The target is 4-hydroxy-tetrahydrodipicolinate reductase from a Bacteroidales bacterium.

Target sequence: MIKLAIIGYGKMGKEIENCAKDLDFSIACIIDKDNNLRNDIIRYKPNVAIEFTNADAVVNNIKTCVDMNLPVVSGTTGWDKNIDEVKNYTIRNNGNVLWGSNFNIGVNLWFDFLNELACIMKNYDLYKVELEEIHHIHKLDKPSGTAIQAANILMKQYLIFKNWSLDHTEDTLHINSIRQGEEVGTHRVIFKSPYDQISFEHKSFSRKALAVGALAGAKWIIDNAGFFIFHDVYQSVFEKFNKA

Starting minibinder sequence: NDSDDAFRARLTLESESERVDPDGSRRYRVVYNLRITLKALGITIIIEITGDALVDPDGNLVELTIRFATDARIN

Folding the sequences together gives this model.
Amino acid sequence: MIKLAIIGYGKMGKEIENCAKDLDFSIACIIDKDNNLRNDIIRYKPNVAIEFTNADAVVNNIKTCVDMNLPVVSGTTGWDKNIDEVKNYTIRNNGNVLWGSNFNIGVNLWFDFLNELACIMKNYDLYKVELEEIHHIHKLDKPSGTAIQAANILMKQYLIFKNWSLDHTEDTLHINSIRQGEEVGTHRVIFKSPYDQISFEHKSFSRKALAVGALAGAKWIIDNAGFFIFHDVYQSVFEKFNKA
Amino acid sequence: NDSDDAFRARLTLESESERVDPDGSRRYRVVYNLRITLKALGITIIIEITGDALVDPDGNLVELTIRFATDARIN
Repeated sequence: MIKLAIIGYGKMGKEIENCAKDLDFSIACIIDKDNNLRNDIIRYKPNVAIEFTNADAVVNNIKTCVDMNLPVVSGTTGWDKNIDEVKNYTIRNNGNVLWGSNFNIGVNLWFDFLNELACIMKNYDLYKVELEEIHHIHKLDKPSGTAIQAANILMKQYLIFKNWSLDHTEDTLHINSIRQGEEVGTHRVIFKSPYDQISFEHKSFSRKALAVGALAGAKWIIDNAGFFIFHDVYQSVFEKFNKA
Repeated sequence: NDSDDAFRARLTLESESERVDPDGSRRYRVVYNLRITLKALGITIIIEITGDALVDPDGNLVELTIRFATDARIN
């Protein structure tokens, strides 16, 4: 049984705990703002950590795990400007770090198809591209981490966009961020012409697929030194378990 | 053989439908399920892939939506 530390005990931390018991994990410790991460790693000796906290905490959480030789999977978003710093720290200290904006396999498949669709559609000036995301009213970050990753995929093909923006500005890819009801997460790319439109959408029904992906990533990262982006490695993560 | 039945991914056609609007426009829907079985984890991931097309009375494509919707079940 793999001993799991859960860092952050919000909606995702609870979902990970619920799925972990069925996936051959035991919960070594749960760490929130009332616990000391270093002390609990020393006391409970987990084999791997899964981290879902906030942009203000994630860098320190990951660096602590690296310092303690604890493989870590992080799904915390909103810290994109610090990713290169943490990547370099991880490599220099021989850490095992896996980060992803979304651990849902359906989202990552959707990203692969989005890249191919953008590669084709960029050649047709008739079509204008828009990006939209819809989440529940309690989601604090805008745009979602998944929307930022989708925007980056689009901007890799659409070189006219220098950045994304929540506002309509020149040279930016507009992200329409909608907060309503109990939406778990919907991401939509729209290619619009004067004559028709093509929409490419992913809708999440629950957090369970995210938790499963994070737990699969946790089993994978134990044996893989370096700093990895989940989208780059998700096929290998899931292939490892399918072949066992 | 038996290994093929334990395939990682299986795509199945779930439904096809057509509706005609009062103005003569046609709405087509196709639904597929992509079922991914993670045998070592005891998990099934279901990705519902829906294609929706709207065609005007003259036969021109007006709208195409492709939707992925993901759910997971622990066995």

Every structure and binding outcome described here comes from computational prediction rather than experiment.

The first variant combines F7M, R8E and V62I. In the binder, Phe7 has no persistent contact, Arg8 rests on target Asn242, and Val62 makes a backbone hydrogen bond to target Gln197. Predicted binding is essentially unchanged, so the starting design remains the incumbent, the best so far. Met7 reaches Asn242 as Glu8 lets go, and Ile62 keeps the backbone bond, which suggests a roughly even trade.

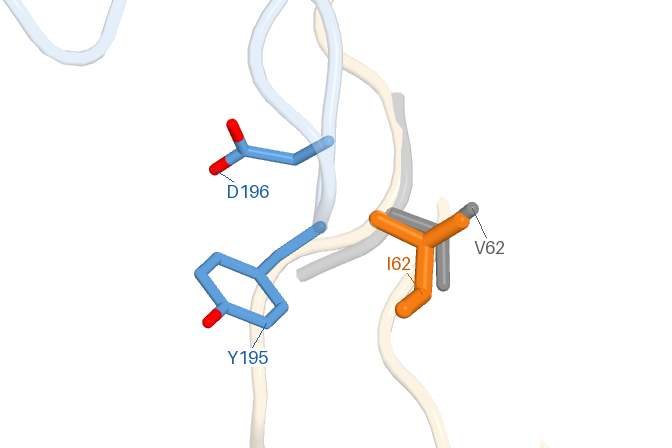
V62I near target Tyr195 and Asp196, with the old side chain gray, the new one orange and target residues blue. Only one of the repeated predictions is pictured each time, with dashes for its possible hydrogen bonds; the discussion ignores those that don't recur across predictions.

Next come L41V and T70I. Binder Leu41 lies against target Leu23, Lys219 and Phe241. Binder Thr70 fits against target Asn104 and Gly106, hydrogen-bonds to His202, and pairs through its backbone with Lys203 and Phe205. The pair is expected to hurt badly, and no reliable binding mode emerges. Isoleucine lacks threonine's hydroxyl and valine has less reach than leucine, so either could be responsible.

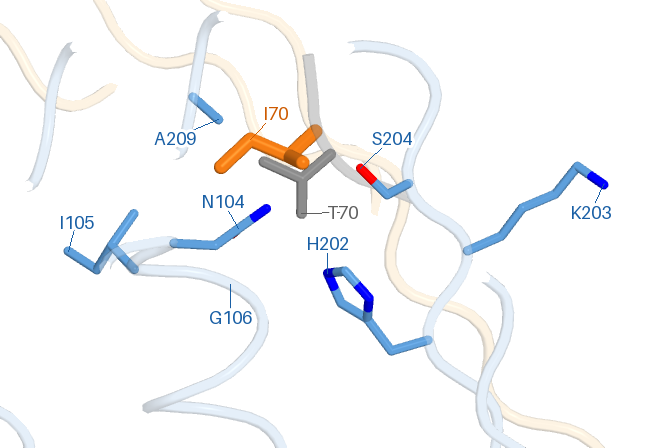
T70I among target Asn104, Gly106, His202 and their neighbors.

F7M and V62I are then tried with D71F, which replaces a binder aspartate that only grazes target Phe205 and Ser206. This variant is predicted to bind better and becomes the incumbent. Phe71 settles on Phe205 and Met7 on target Glu239, while binder Thr70 exchanges its backbone bond to target Lys203 for a hydrogen bond to Asn104. The aromatic pairing is a plausible source of the gain, though the first variant also differed at position 8.

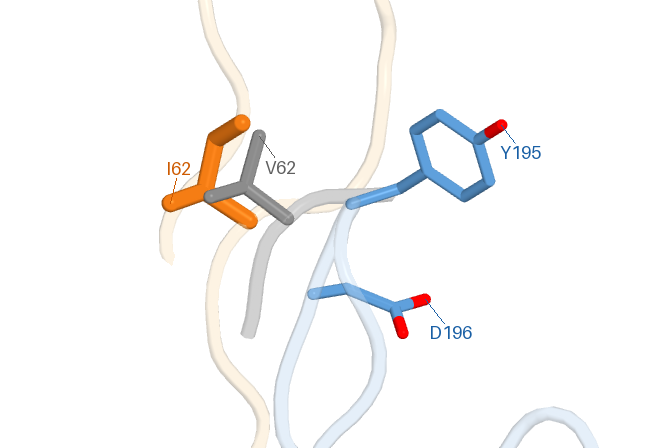
V62I beside target Tyr195 and Asp196.

L34K and F68Q alter binder Leu34, which brushes target Leu109, and Phe68, which nestles among target Leu109, Trp110, Phe113, Phe200 and His202 and pairs through its backbone with Glu201 and Lys203. The substitutions are predicted to destabilize the complex severely, leaving its geometry uncertain. Glutamine probably cannot replace a ring in so hydrophobic a pocket, and a nearby lysine may compound the problem.

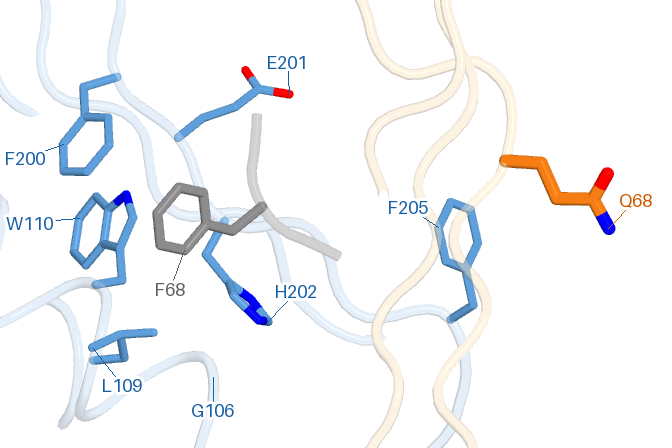
F68Q overlaid on the earlier design's pose, with target Leu109, Trp110, Phe200 and neighbors.

The next variant pairs R8E with I43A. Binder Arg8 now only skims target Asn242, whereas Ile43 sits against target Leu23 and Val212. The pair is expected to help, and both are carried forward. Glu8 has no lasting contact and Ala43 scarcely reaches its old partners, so the contacts do not explain the gain. A smaller side chain may let neighboring residues seat more comfortably.

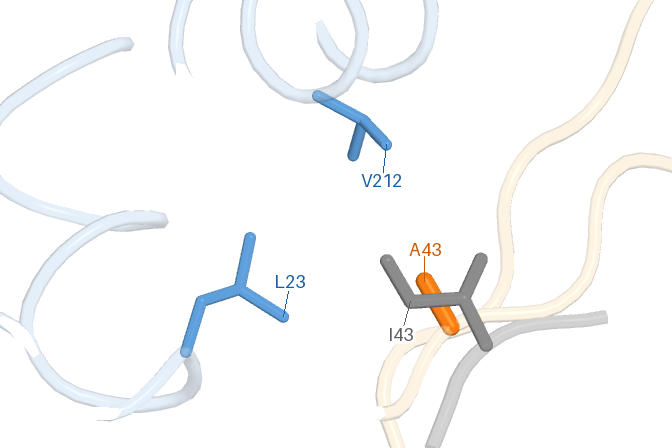
I43A opposite target Leu23 and Val212.

A40V and L64M change binder Ala40, which touches target Phe241, and Leu64, which leans on target Ile198 and bonds through its backbone to Gln197 and Ser199. The variant is predicted to bind much worse. Met64 keeps the backbone bonds but loses Ile198. Val40 moves to target Val212 and Phe238, while binder Met7 and Leu38 leave Phe238. Lost packing at either site could account for it.

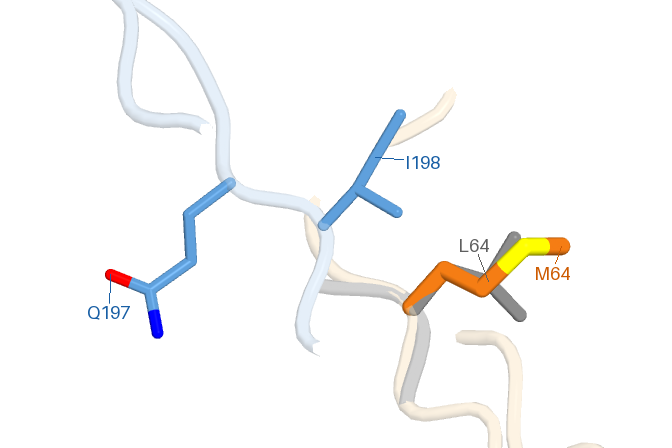
L64M with target Gln197 and Ile198.

In the variant with L38M and I66K, the outgoing binder residues are Leu38, against target Phe238 and Phe241, and Ile66, against target Phe200 with backbone bonds to Ser199 and Glu201. A large loss of binding is predicted, with no dependable placement of the binder. Burying a lysine charge against Phe200 seems the likelier cause, although methionine is not tested separately.

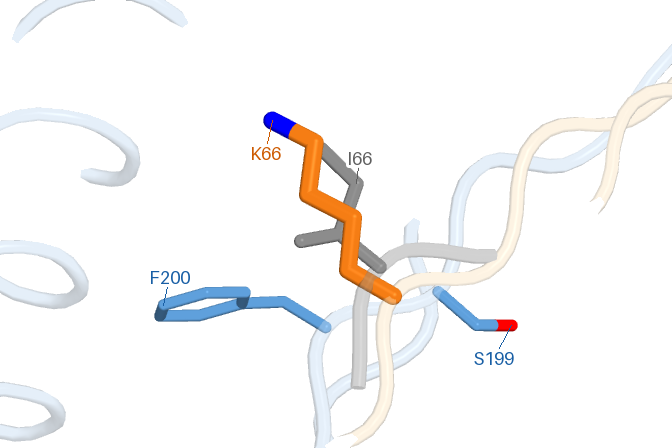
I66K superimposed on the earlier design's pose, beside target Ser199 and Phe200.

D4S and I62Q replace binder Asp4, which has no regular partner, and Ile62, backbone-bonded to target Gln197. Together they are expected to hurt considerably. Ser4 stays free and Gln62 retains the bond, but farther away binder Met7 and Leu38 lose target Phe238, and Ala40 shifts there from Phe241. Glutamine may support the strand less well than a beta-branched residue does, but the local contacts reveal no cause.

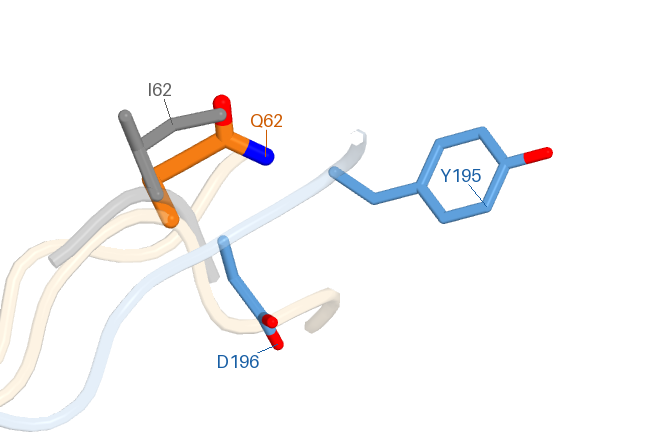
I62Q near target Tyr195 and Asp196.

D5N and L38I follow, at binder Asp5, which lightly touches target Glu239, and Leu38, which spans target Phe238 and Phe241. The complex is predicted to be strongly destabilized. Asn5 behaves like the aspartate, but Ile38 holds only Phe238, while binder Ala40 loses Phe241 and Leu41 loses target Lys219. Branching closer to the backbone apparently fits this patch poorly.

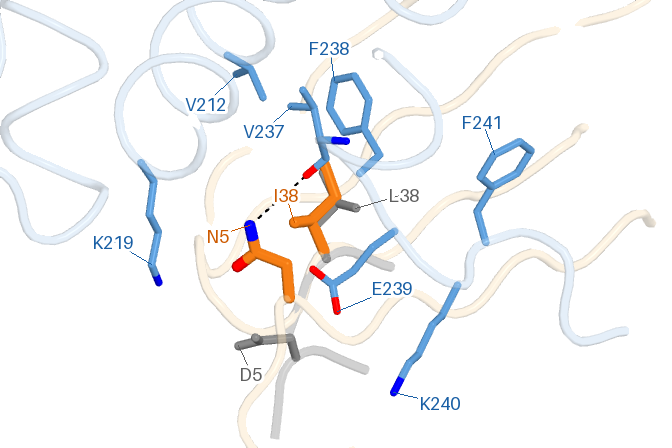
L38I and D5N with target Phe238, Glu239, Phe241 and surrounding residues.

Another variant carries A40W and E63H, where binder Ala40 meets target Phe241 and Glu63 makes only glancing contact with target Gln197. These are expected to make little difference, and the incumbent stays. His63 lies on Gln197, and Trp40 covers target Ala216, Lys219 and Phe238, with a backbone hydrogen bond to Lys219. However, binder Leu38 and Leu41 both lose Phe241, so the new contacts seem merely to replace old ones.

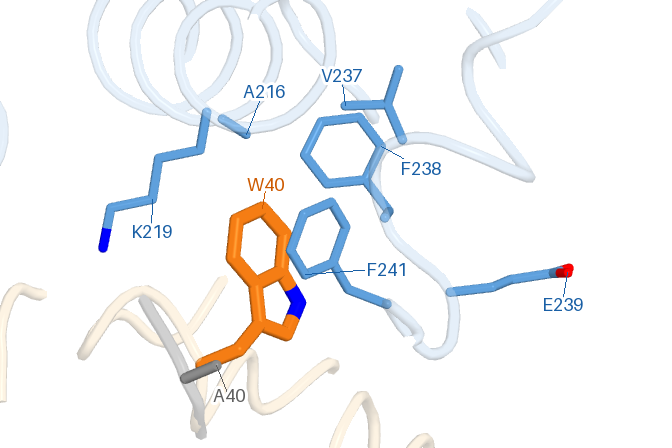
A40W among target Ala216, Lys219, Phe238, Phe241 and neighbors.

E63V, L64Y and R67L all fall on the binder strand that pairs with the target. Glu63 grazes target Gln197, Leu64 rests on Ile198, and Arg67 lies along Glu201 and Lys203, forming a salt bridge to the glutamate. Predicted binding is far worse. Val63 touches Gln197 and Leu67 touches Glu201 and His202, but the salt bridge is gone. Tyr64, like methionine earlier, keeps its backbone bonds and misses Ile198. Both losses may matter.

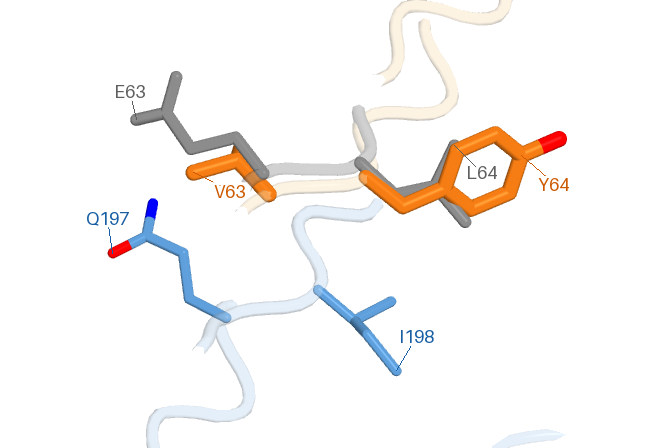
L64Y and E63V beside target Gln197 and Ile198.

L38H, A43V and I66T affect binder Leu38 on target Phe238 and Phe241, Ala43 near target Leu23 and Val212, and Ile66 on target Phe200. They are expected to hurt greatly, and the binder finds no convincing position. Histidine and threonine both bring polarity to aromatic surfaces, a reasonable explanation that cannot be separated from the added bulk at 43.

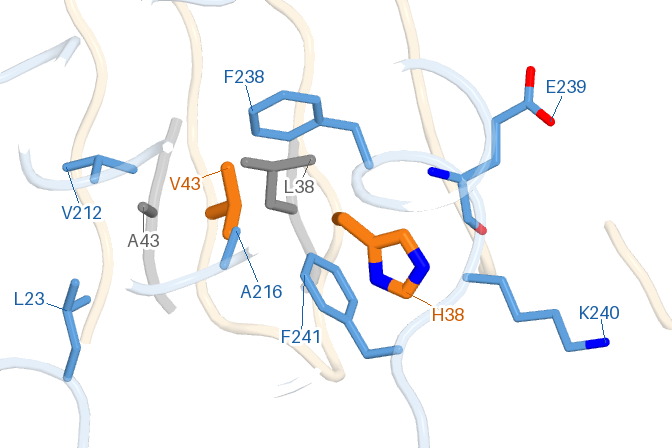
L38H and A43V overlaid on the earlier design's pose, with target Leu23, Val212, Phe238, Phe241 and neighbors.

T70H and A72R replace binder Thr70, tucked against target Asn104 and Gly106 and bonded to His202, and Ala72, which faces target Lys208 and Ala209. This variant is predicted to bind far worse, with no well-defined complex. Both sites probably lack room for larger side chains, and arginine would also bring a positive charge close to Lys208.

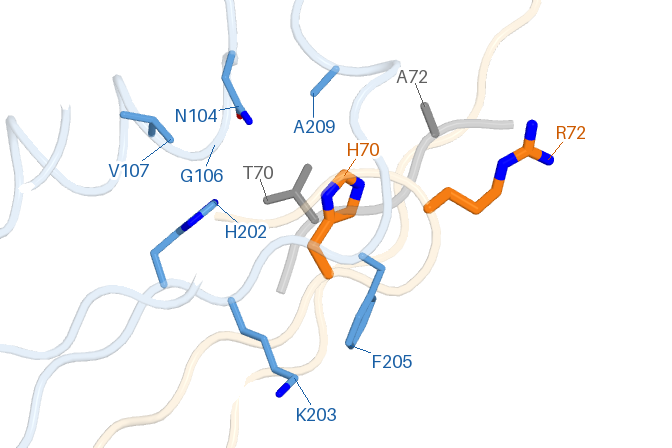
T70H and A72R with target Asn104, Gly106, His202, Ala209 and nearby residues.

I62V and F71D restore starting residues in place of binder Ile62, backbone-bonded to target Gln197, and Phe71, resting on target Phe205. The reversal is predicted to destabilize the complex substantially. Val62 keeps its bond, and Asp71 still touches Phe205 and adds a hydrogen bond to target Ser206, while binder Met7 and Leu38 slip off target Phe238. The polar bond may be a poor substitute for ring packing, though valine could share the blame.

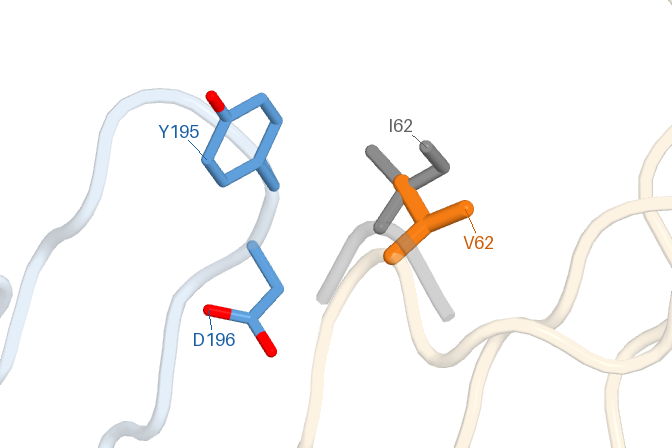
I62V next to target Tyr195 and Asp196.

I62V is also tried with A43I, at the alanine just within reach of target Leu23 and Val212. This pair is expected to hurt, though less severely. Ile43 regains both partners and Val62 keeps its backbone bond, but binder Met7 loses target Phe238, Leu38 loses Phe241 and Leu41 loses Lys219. Filling one site may pry its neighbors away, but the valine again prevents a clean assignment.

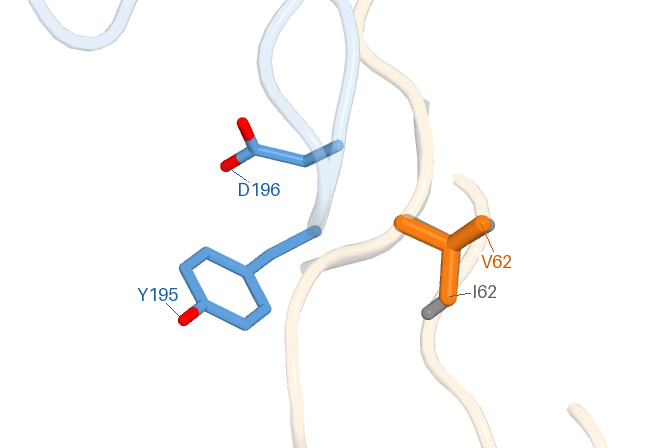
I62V with target Tyr195 and Asp196.

L38K, T70Y and I74V change binder Leu38 on target Phe238 and Phe241, Thr70 by target Asn104, Gly106 and His202, and Ile74 against target Cys19, Asp22, Leu23, Lys208 and Val212. Binding is predicted to be much worse, and no trustworthy arrangement results. Charge at 38, crowding at 70 and reduced packing at 74 are all plausible causes.

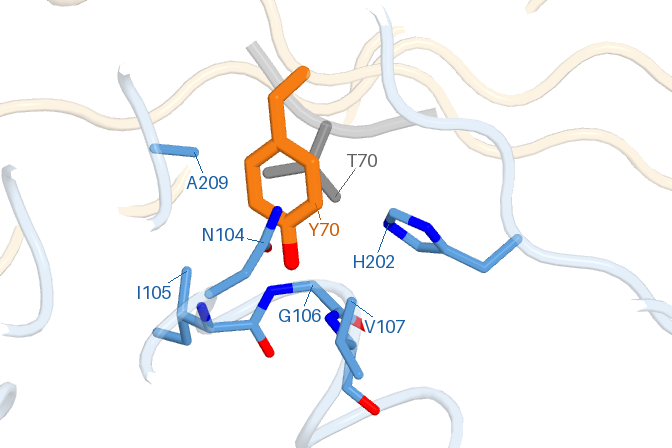
T70Y superimposed on the earlier design's pose, among target Asn104, Gly106, His202 and neighbors.

R10E and R73E reverse the charges of binder Arg10 and Arg73, neither of which has a stable target contact. The pair is predicted to stabilize the complex and gives a new incumbent. The glutamates make no steady contacts either, but binder Thr37 gains a backbone hydrogen bond to target Asn242, Leu38 reaches the same residue, and Thr70 meets target Ala209. The effect is presumably indirect, perhaps through overall charge or the binder's own fold.

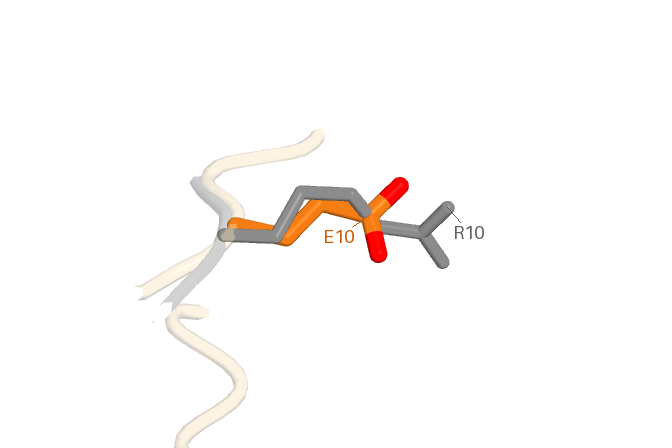
R10E, with no target residue close enough to be drawn.

That variant is the best overall and is predicted to bind far better than the start. It carries F7M, R8E, R10E, I43A, V62I, D71F and R73E.

Final sequence: NDSDDAMEAELTLESESERVDPDGSRRYRVVYNLRITLKALGATIIIEITGDALVDPDGNLIELTIRFATFAEIN

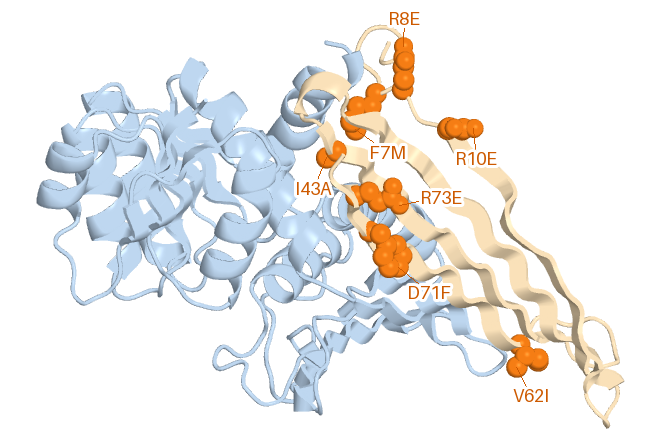
The final complex, with the target pale blue, the binder pale orange and side chains that differ from the start as orange spheres.

The predictions favor a binder strand that pairs with the target from Gln197 to Lys203 and presents well-fitted hydrophobic side chains: Leu64 to Ile198, Ile66 to Phe200, Phe68 to the pocket around Trp110, and Phe71 to Phe205. Binder Arg67 supplies a salt bridge to target Glu201. The preferred designs keep a small hydroxyl-bearing residue at binder position 70, alanine at 72, and isoleucine at 62 and 74.

On a second patch, they favor binder Met7, Leu38 and Leu41 gathered around target Phe238 and Phe241, with a small residue at binder position 43 and glutamates at 8, 10 and 73. They argue against polar or charged residues at binder positions 38, 66 and 68, against bulk at 70 and 72, and against assuming that even a similar side chain can replace leucine at 38 or 64. Because every variant combines substitutions, these individual preferences remain inferences.